# Redesigning a nanobody against a valyl-tRNA synthetase arm domain

The target was a valyl-tRNA synthetase tRNA-binding arm domain-containing protein from Bacterioplanoides.

Target sequence: MAATIDAPQSGTEQSQNDQITQLEQEIQRISNKLSNSGYVSKAPAAAIEKERIRLEKFEQSLKTLRERQAS

Starting nanobody, numbered sequentially along the chain: QVQLQESGGGLVQAGGSLRLSCTASGRTSSIFSTGWFRQAPGKEREFVATVSRFTRVTDYADSVKGRFTISRDNAKNTVYLQMNSLKPEDTAVYYCAAQVNYGRFLPSSVDYWGQGTQVTVSS

In silico complex, binder last:
């Protein structure tokens, strides 16, 4: 167990708004990929499923963050 | 290039149930999210429910949680809204809505609208 300092360092800073923005960008990127017929027709089924699983995890994470902000 | 057709609306007594259907035709591969909005007379169109095309992630307006269930049949290009325990306050025109890009499911982000189906809940 290595102790890691989570405080912002060297100009790097994370906030819930930054996390939401990053999730939205990743969701959009994966969504664009899965809607692209060129990708979907060429990629192995396993790769497409991995992208779908990643998308679902990101969508759920975003939903949870937005629910906590609303409360 | 996407057409959305709702069906299943009607008149029902309070406490009753209805199931709405929304079938998409055309270039349906471009859709990322499909869902429902509703509009009562004199009110703004409000979000009801949405479901992701590629995942099973759903979301609901607080006013319908526990009573309404959205589901998707990808083979039929159809999204369903099962409405249980209906109240007079649920009376509205229900619109199927689809968006091409993922984001908050807001009227301004909707790319395709259905024509709407009337749901009337009598007391």
């Amino acid at each position: 167990m290595a102790a890691t300092i989570d405080a912002p360092q060297s100009g790097t800073e994370q906030s819930q708004n930054d996390q939401i923005t990053q999730l939205e960008q990743e969701i959009q990127r994966i969504s664009n990929k899965l809607s692209n017929s060129g990708y979907v027709s060429k990629a192995p089924a396993a790769a497409i499923e991995k992208e779908r699983i990643r998308l679902e995890k990101f969508e759920q994470s975003l939903k949870t963050l937005r629910e906590r902000q609303a409360s | 290039q996407v057409q959305l057709q709702e069906s299943g609306g009607g008149l029902v007594q309070a406490g009753g149930s209805l199931r709405l259907s929304c079938t998409a035709s055309g270039r349906t591969s471009s859709i990322f999210s499909t869902g429902w909005f509703r509009q009562a007379p004199g009110k703004e169109r409000e979000f009801v429910a949405t479901v992701s095309r590629f995942t099973r992630v759903t979301d609901y307006a607080d006013s319908v949680k526990g009573r309404f269930t959205i589901s998707r049949d990808n083979a039929k290009n159809t999204v369903y809204l099962q409405m249980n325990s209906l109240k007079p306050e649920d009376t509205a025109v229900y619109y199927c809505a689809a968006q091409v890009n993922y984001g908050r499911f807001l009227p301004s982000s909707v790319d395709y609208w259905g024509q709407g189906t009337q749901v009337t809940v009598s007391s």

All structures and binding effects described here are computational predictions and would have to be confirmed by experiment.

## 1. S29T + S52T

In the starting nanobody, Ser29 of CDR1 grazed target Ser35, and Ser52 of CDR2 hydrogen-bonded to target Glu59. With both changed to threonine, predicted affinity decreased sharply, and the starting design remained the parent sequence. The variant could not be placed reliably on the target. An extra methyl group may have crowded the bond to Glu59, although the two mutations were not separated.

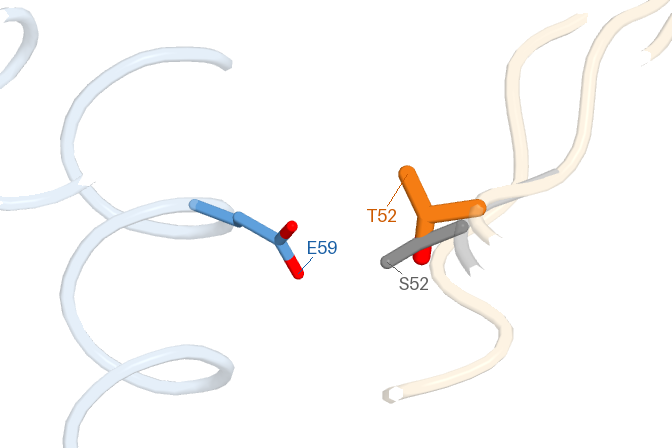
S52T beside target Glu59, with the old side chain gray, the new one orange and the target blue. Throughout, dashed lines are the polar contacts of just the one model drawn; the text goes by what most predictions agree on, which may be fewer bonds.

## 2. F32S + T55I

Phe32 in CDR1 rested against target Ser31, while Thr55 in CDR2 contacted target Leu55, Glu56 and Glu59 and hydrogen-bonded to the last. The variant came out far behind in the prediction and had no dependable binding mode. Isoleucine keeps threonine's branching but lacks its hydroxyl, and serine offers much less surface than phenylalanine, so either loss could have been responsible.

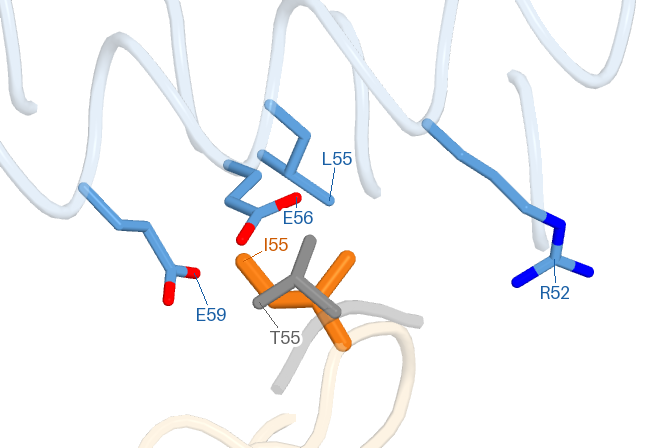
T55I with target Arg52, Leu55, Glu56 and Glu59.

## 3. F54D + Y102I

Two aromatic residues were replaced: Phe54 in CDR2, which lay against target Leu34, Ser35 and Leu55, and Tyr102 in CDR3, which touched target Ile27 and Leu62 and made a backbone hydrogen bond with Gln28. Predicted affinity fell steeply, and no convincing complex emerged. A carboxylate between two leucines was probably costly, though the change in CDR3 may have contributed.

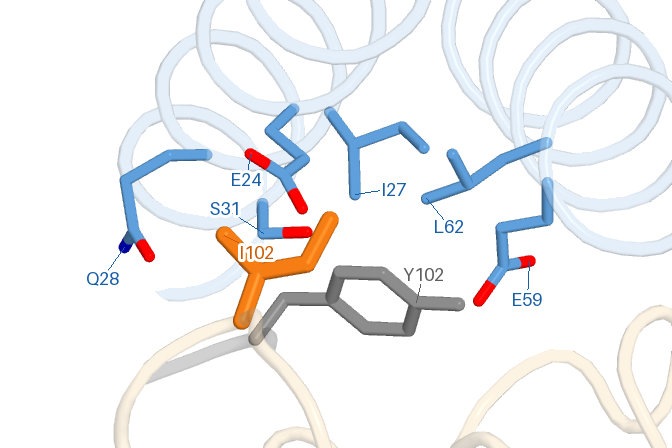
Y102I overlaid on the parent's pose, with target Glu24, Ile27, Gln28, Ser31, Glu59 and Leu62.

## 4. S52N + T55V

These mutations changed both CDR2 residues that hydrogen-bonded to target Glu59, Ser52 and Thr55. The variant finished far behind in the prediction, with its position on the target uncertain. Valine mimics threonine's shape but has no side-chain donor, and asparagine holds its donor farther out than serine. The glutamate may therefore need closely placed hydroxyls.

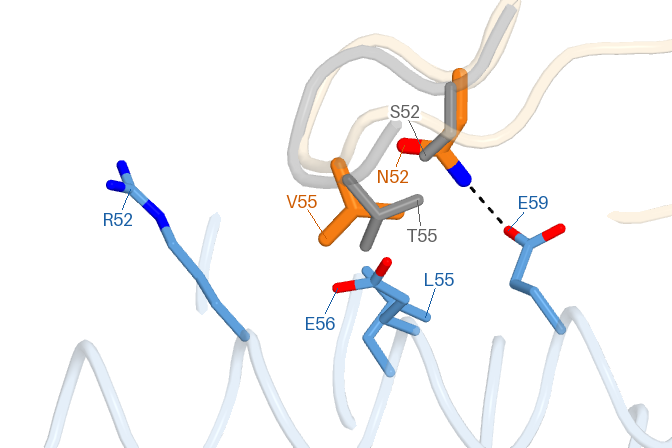
S52N and T55V with target Arg52, Leu55, Glu56 and Glu59.

## 5. S52D

This time Ser52, a hydrogen-bond partner of target Glu59, was changed alone. Predicted affinity decreased greatly, and the model gave no trustworthy pose. One mutation here was thus enough to upset the modelled interface, most likely because aspartate replaced a donor with a negative charge beside another carboxylate.

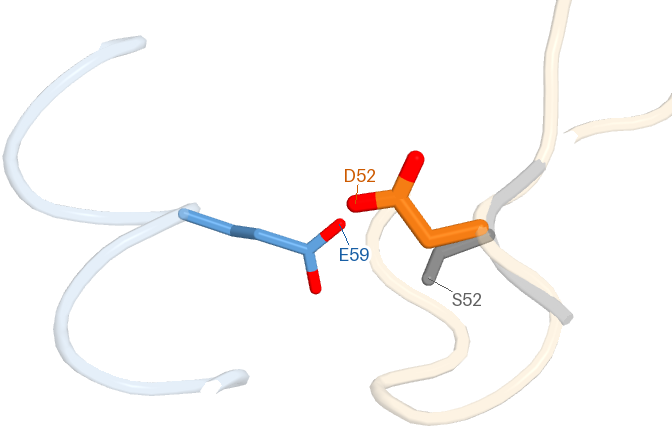
S52D overlaid on the parent's pose, beside target Glu59.

## 6. V57Y

Val57 in CDR2 sat against target Glu56 and Glu59. With tyrosine there, the variant came out ahead in the prediction and became the parent sequence.

Tyr57 lay along target Glu59, Gln60 and Lys63, where its ring plausibly covered more of these long side chains. Binder Phe54 gained a backbone hydrogen bond with target Arg52, and binder Asp59 formed a salt bridge with Lys63, while binder Thr58 lost its backbone bond to that lysine. Some of the benefit may have come from this rearrangement.

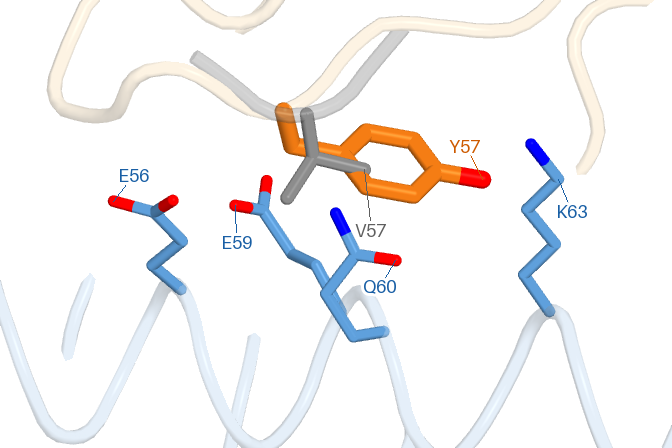
V57Y with target Glu56, Glu59, Gln60 and Lys63.

## 7. S52R + R56S

Binder Ser52 still bonded to target Glu59, whereas Arg56, also in CDR2, only brushed target Glu56. Mutating both caused a large decrease in predicted affinity.

The new Arg52 made a salt bridge with Glu59, and Ser56 formed hydrogen bonds with Glu56. However, binder Tyr57 left target Gln60, and binder Asp59 lost its packing and salt bridge with target Lys63. Fitting in a long arginine may have displaced the loop at a cost the new bonds could not repay.

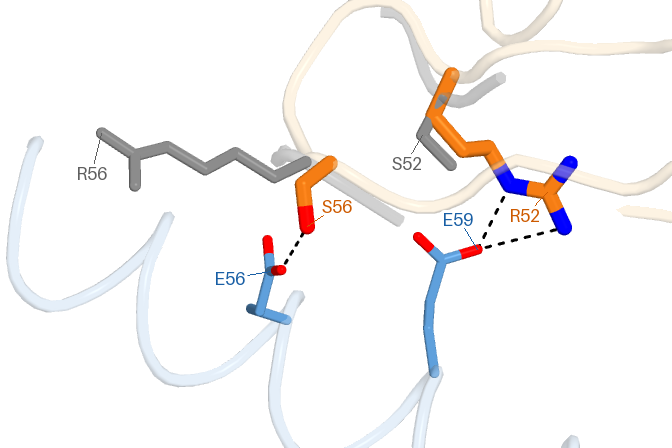
S52R and R56S with target Glu56 and Glu59.

## 8. S29F + F32I

In CDR1 of the parent sequence, Ser29 scarcely reached target Ser35, and Phe32 contacted target Ile27 and Ser31. Predicted affinity increased, and both mutations were carried forward.

Phe29 made a backbone hydrogen bond with Ser35, while Ile32 kept only the Ser31 contact. Binder Phe54 now also reached target Ser31, and binder Tyr102 settled against target Gln28. Redistributing bulk within CDR1 may have let the neighboring loops sit closer, but neither mutation can be credited alone.

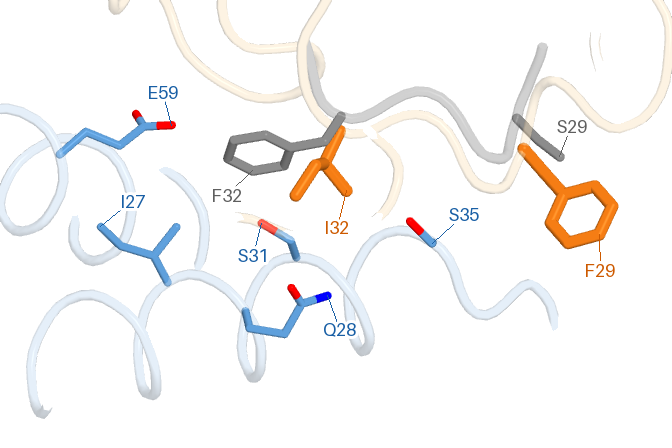
S29F and F32I with target Ile27, Gln28, Ser31, Ser35 and Glu59.

## 9. S52R + Y57V

Arginine replaced Ser52, the partner of target Glu59, and valine replaced Tyr57, which spanned target Glu59, Gln60 and Lys63. The prediction put this variant far behind.

Binder Arg52 leaned on Glu59 without a salt bridge and approached the positive charge of target Arg66. Val57 fell short of Lys63, binder Asp59 lost its salt bridge, and binder Phe54 lost its backbone bond with target Arg52. Together with variant 7, this suggested that arginine fits poorly at binder position 52.

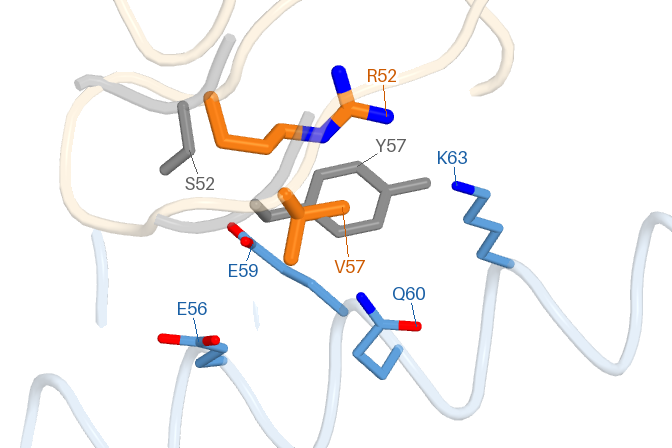
S52R and Y57V with target Glu56, Glu59, Gln60 and Lys63.

## 10. Y57V + Y102P

Tyr57 was again removed from its place along target Glu59, Gln60 and Lys63. Proline also replaced Tyr102, which touched target Glu24, Ile27, Gln28 and Leu62 and had a backbone bond with Gln28. The variant came out ahead in the prediction and became the new parent sequence.

Pro102 kept the packing except at Leu62, and its backbone bonded to target Arg66 instead of Gln28. Val57 touched only Glu59, and binder Thr58 regained its backbone bond with Lys63 as binder Asp59 lost its salt bridge. Proline may have stiffened CDR3 with a carbonyl facing Arg66, although its effect was not isolated.

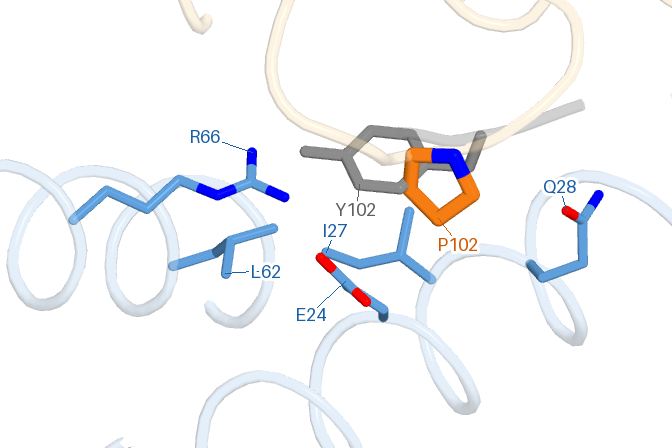
Y102P with target Glu24, Ile27, Gln28, Leu62 and Arg66.

## 11. R53D + R56Y

These CDR2 arginines made only glancing contacts, Arg53 with target Ser35 and Arg56 with target Glu56. Predicted affinity dropped heavily, and no reliable pose was found. Such light contacts did not explain the loss. The arginines might support the loop's shape or supply positive charge near an acidic stretch of the target.

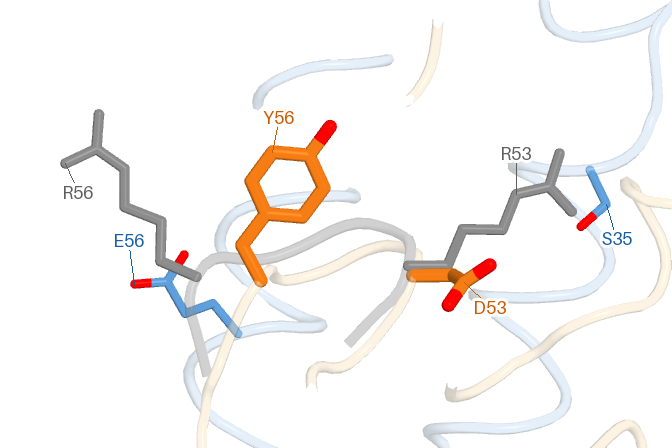
R53D and R56Y overlaid on the parent's pose, with target Ser35 and Glu56.

## 12. N101R + R104Y

In CDR3, Asn101 skimmed target Gln28, and Arg104 lay against target Arg66 despite their like charges. This variant came out behind in the prediction. Arg101 remained peripheral and Tyr104 still touched Arg66, but binder Pro102 lost its backbone bond to that arginine. That loss may have outweighed any relief from charge repulsion.

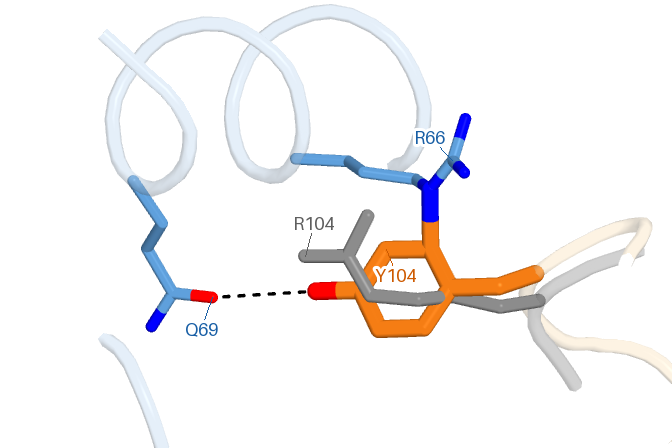
R104Y with target Arg66 and Gln69.

## 13. T58W + N101S

Thr58 in CDR2 made a backbone hydrogen bond with target Lys63, while binder Asn101 lightly touched target Gln28. Predicted affinity decreased when both were replaced. Trp58 and Ser101 preserved those interactions, and binder Val57 even gained contact with target Gln60, so the contacts offered no explanation.

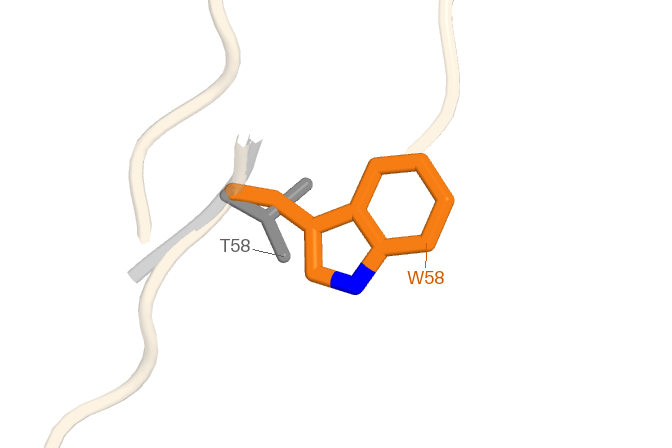
T58W, with no target residue near enough to be drawn.

## 14. R56K

Binder Arg56, just within reach of target Glu56, became lysine. Predicted affinity was essentially unchanged, and the parent sequence was retained. Lys56 made the same marginal contact, suggesting that the guanidinium group was dispensable here, at least with the positive charge preserved.

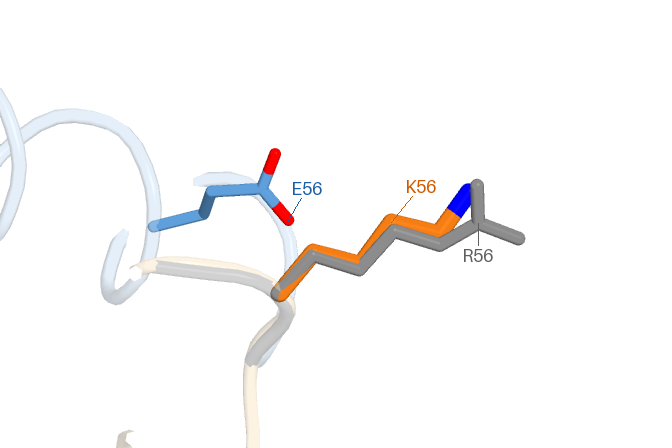
R56K beside target Glu56.

## 15. Q99N + P102Y

Gln99 in CDR3 had no consistent target contact, whereas Pro102 sat against target Glu24, Ile27 and Gln28 and bonded through its backbone to Arg66. The variant fell behind in the prediction.

The restored Tyr102 contacted Glu24, Ile27 and Leu62, and its backbone bond returned from Arg66 to Gln28. This supported a preference for proline, though shortening Gln99 could also have altered the loop.

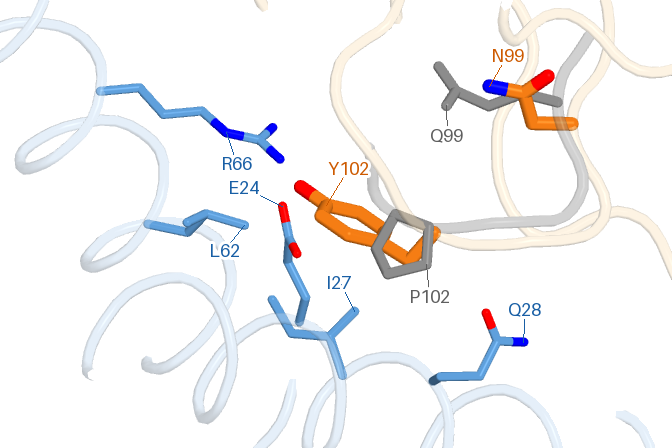
Q99N and P102Y with target Glu24, Ile27, Gln28, Leu62 and Arg66.

## 16. R56K + D59L

The exchange of Arg56, near target Glu56, was repeated alongside a mutation of CDR2 Asp59, which rested on target Lys63 close to the like charge of target Glu67. Predicted affinity decreased sharply, leaving no credible pose.

Because R56K alone had been neutral, D59L was the likely cause. Even without a salt bridge in this parent, aspartate probably suited the lysine and its polar surroundings better than leucine did.

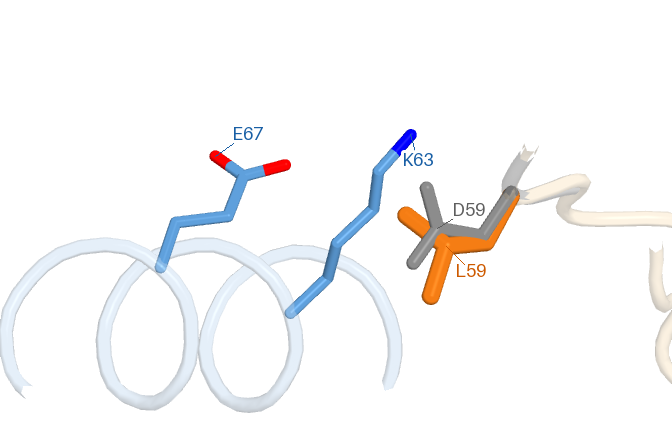
D59L overlaid on the parent's pose, with target Lys63 and Glu67.

## 17. R53M + F54L

Binder Arg53 grazed target Ser35, while its neighbor Phe54 covered target Ser31, Leu34, Ser35 and Leu55. The variant ended far behind in the prediction and could not be positioned with confidence. Leucine is hydrophobic but may be too small to replace the ring on this patch. Losing Arg53 could equally have mattered.

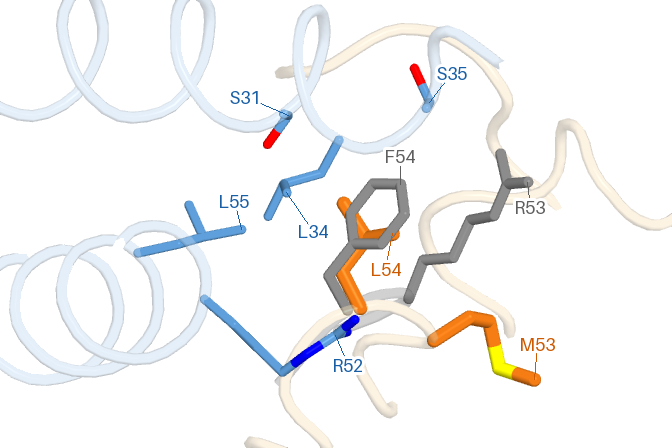
R53M and F54L with target Ser31, Leu34, Ser35, Arg52 and Leu55.

## 18. F54P + P102K

Proline replaced Phe54 on the patch around target Leu34 and Leu55, and lysine replaced Pro102, which contacted target Glu24, Ile27, Gln28 and Arg66. The decrease in predicted affinity was large, and the binding mode was unresolved. Proline removed the aromatic surface and may have distorted CDR2, while lysine probably loosened CDR3.

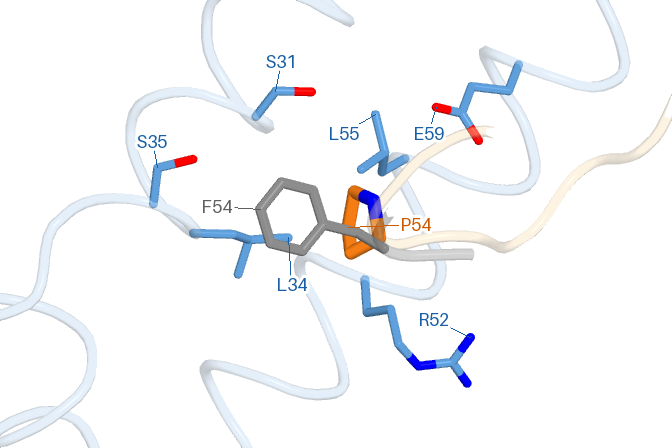
F54P overlaid on the parent's pose, with target Ser31, Leu34, Ser35, Arg52, Leu55 and Glu59.

## 19. R53N + R104S

Short polar residues replaced Arg53, at the fringe of target Ser35, and Arg104, which lay against target Arg66. This variant came out far behind in the prediction.

Asn53 made no lasting target contact, and Ser104 hardly reached Arg66. Lost packing in CDR3 may account for part of the decrease. Every variant lacking binder Arg53 also fared badly, hinting at a structural or electrostatic role, but it was never mutated alone.

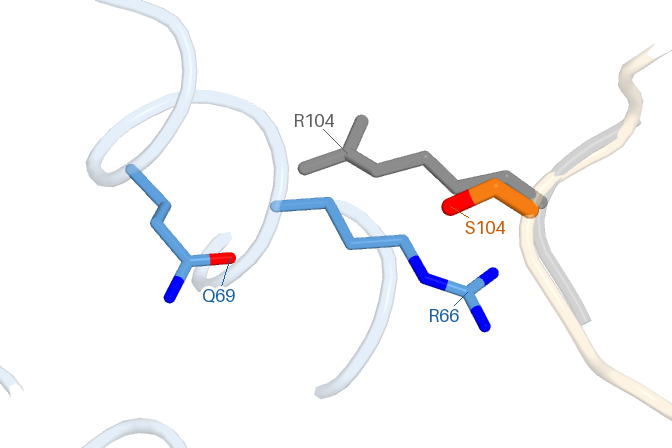
R104S with target Arg66 and Gln69.

## The final design

Variant 10 was the best overall, with a confidently modelled interface and a large increase in predicted affinity over the start. It carried S29F + F32I + Y102P, position 57 having returned to valine.

Final sequence: QVQLQESGGGLVQAGGSLRLSCTASGRTFSIISTGWFRQAPGKEREFVATVSRFTRVTDYADSVKGRFTISRDNAKNTVYLQMNSLKPEDTAVYYCAAQVNPGRFLPSSVDYWGQGTQVTVSS

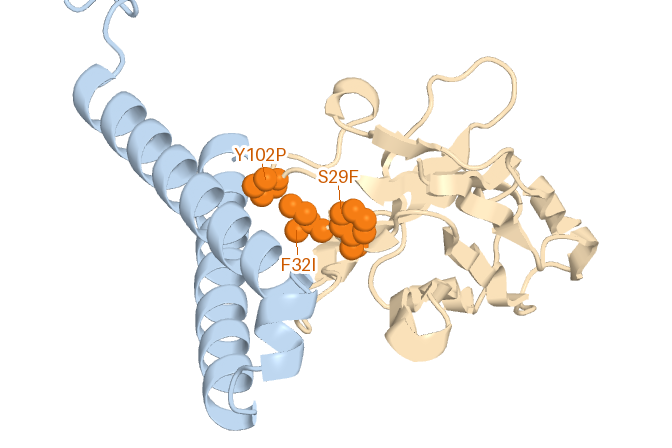
The final complex, with the target pale blue, the binder pale orange and side chains that differ from the start as orange spheres.

## What this target wants from a binder

The predictions favor a CDR2 that matches both the polar and the hydrophobic parts of this helical surface. Small hydroxyl side chains at binder positions 52 and 55 hold target Glu59, and Phe54 covers target Leu34 and Leu55. Binder Asp59 and the backbone of Thr58 meet target Lys63. Position 57 can take valine or tyrosine, with tyrosine preferred in the one direct comparison, and position 56 accepts arginine or lysine.

In CDR1, they favor Phe29 and Ile32 together, facing target Ser35 and Ser31. In CDR3, they favor Pro102 against target Ile27 and its neighbors, with a backbone bond to target Arg66 and binder Arg104 alongside.

The clearest things to avoid are charge or extra bulk at binder position 52 and leucine at 59. On the evidence of paired mutations, the predictions also discourage removing the binder's Thr55 hydroxyl, Phe54 ring or Arg53 side chain.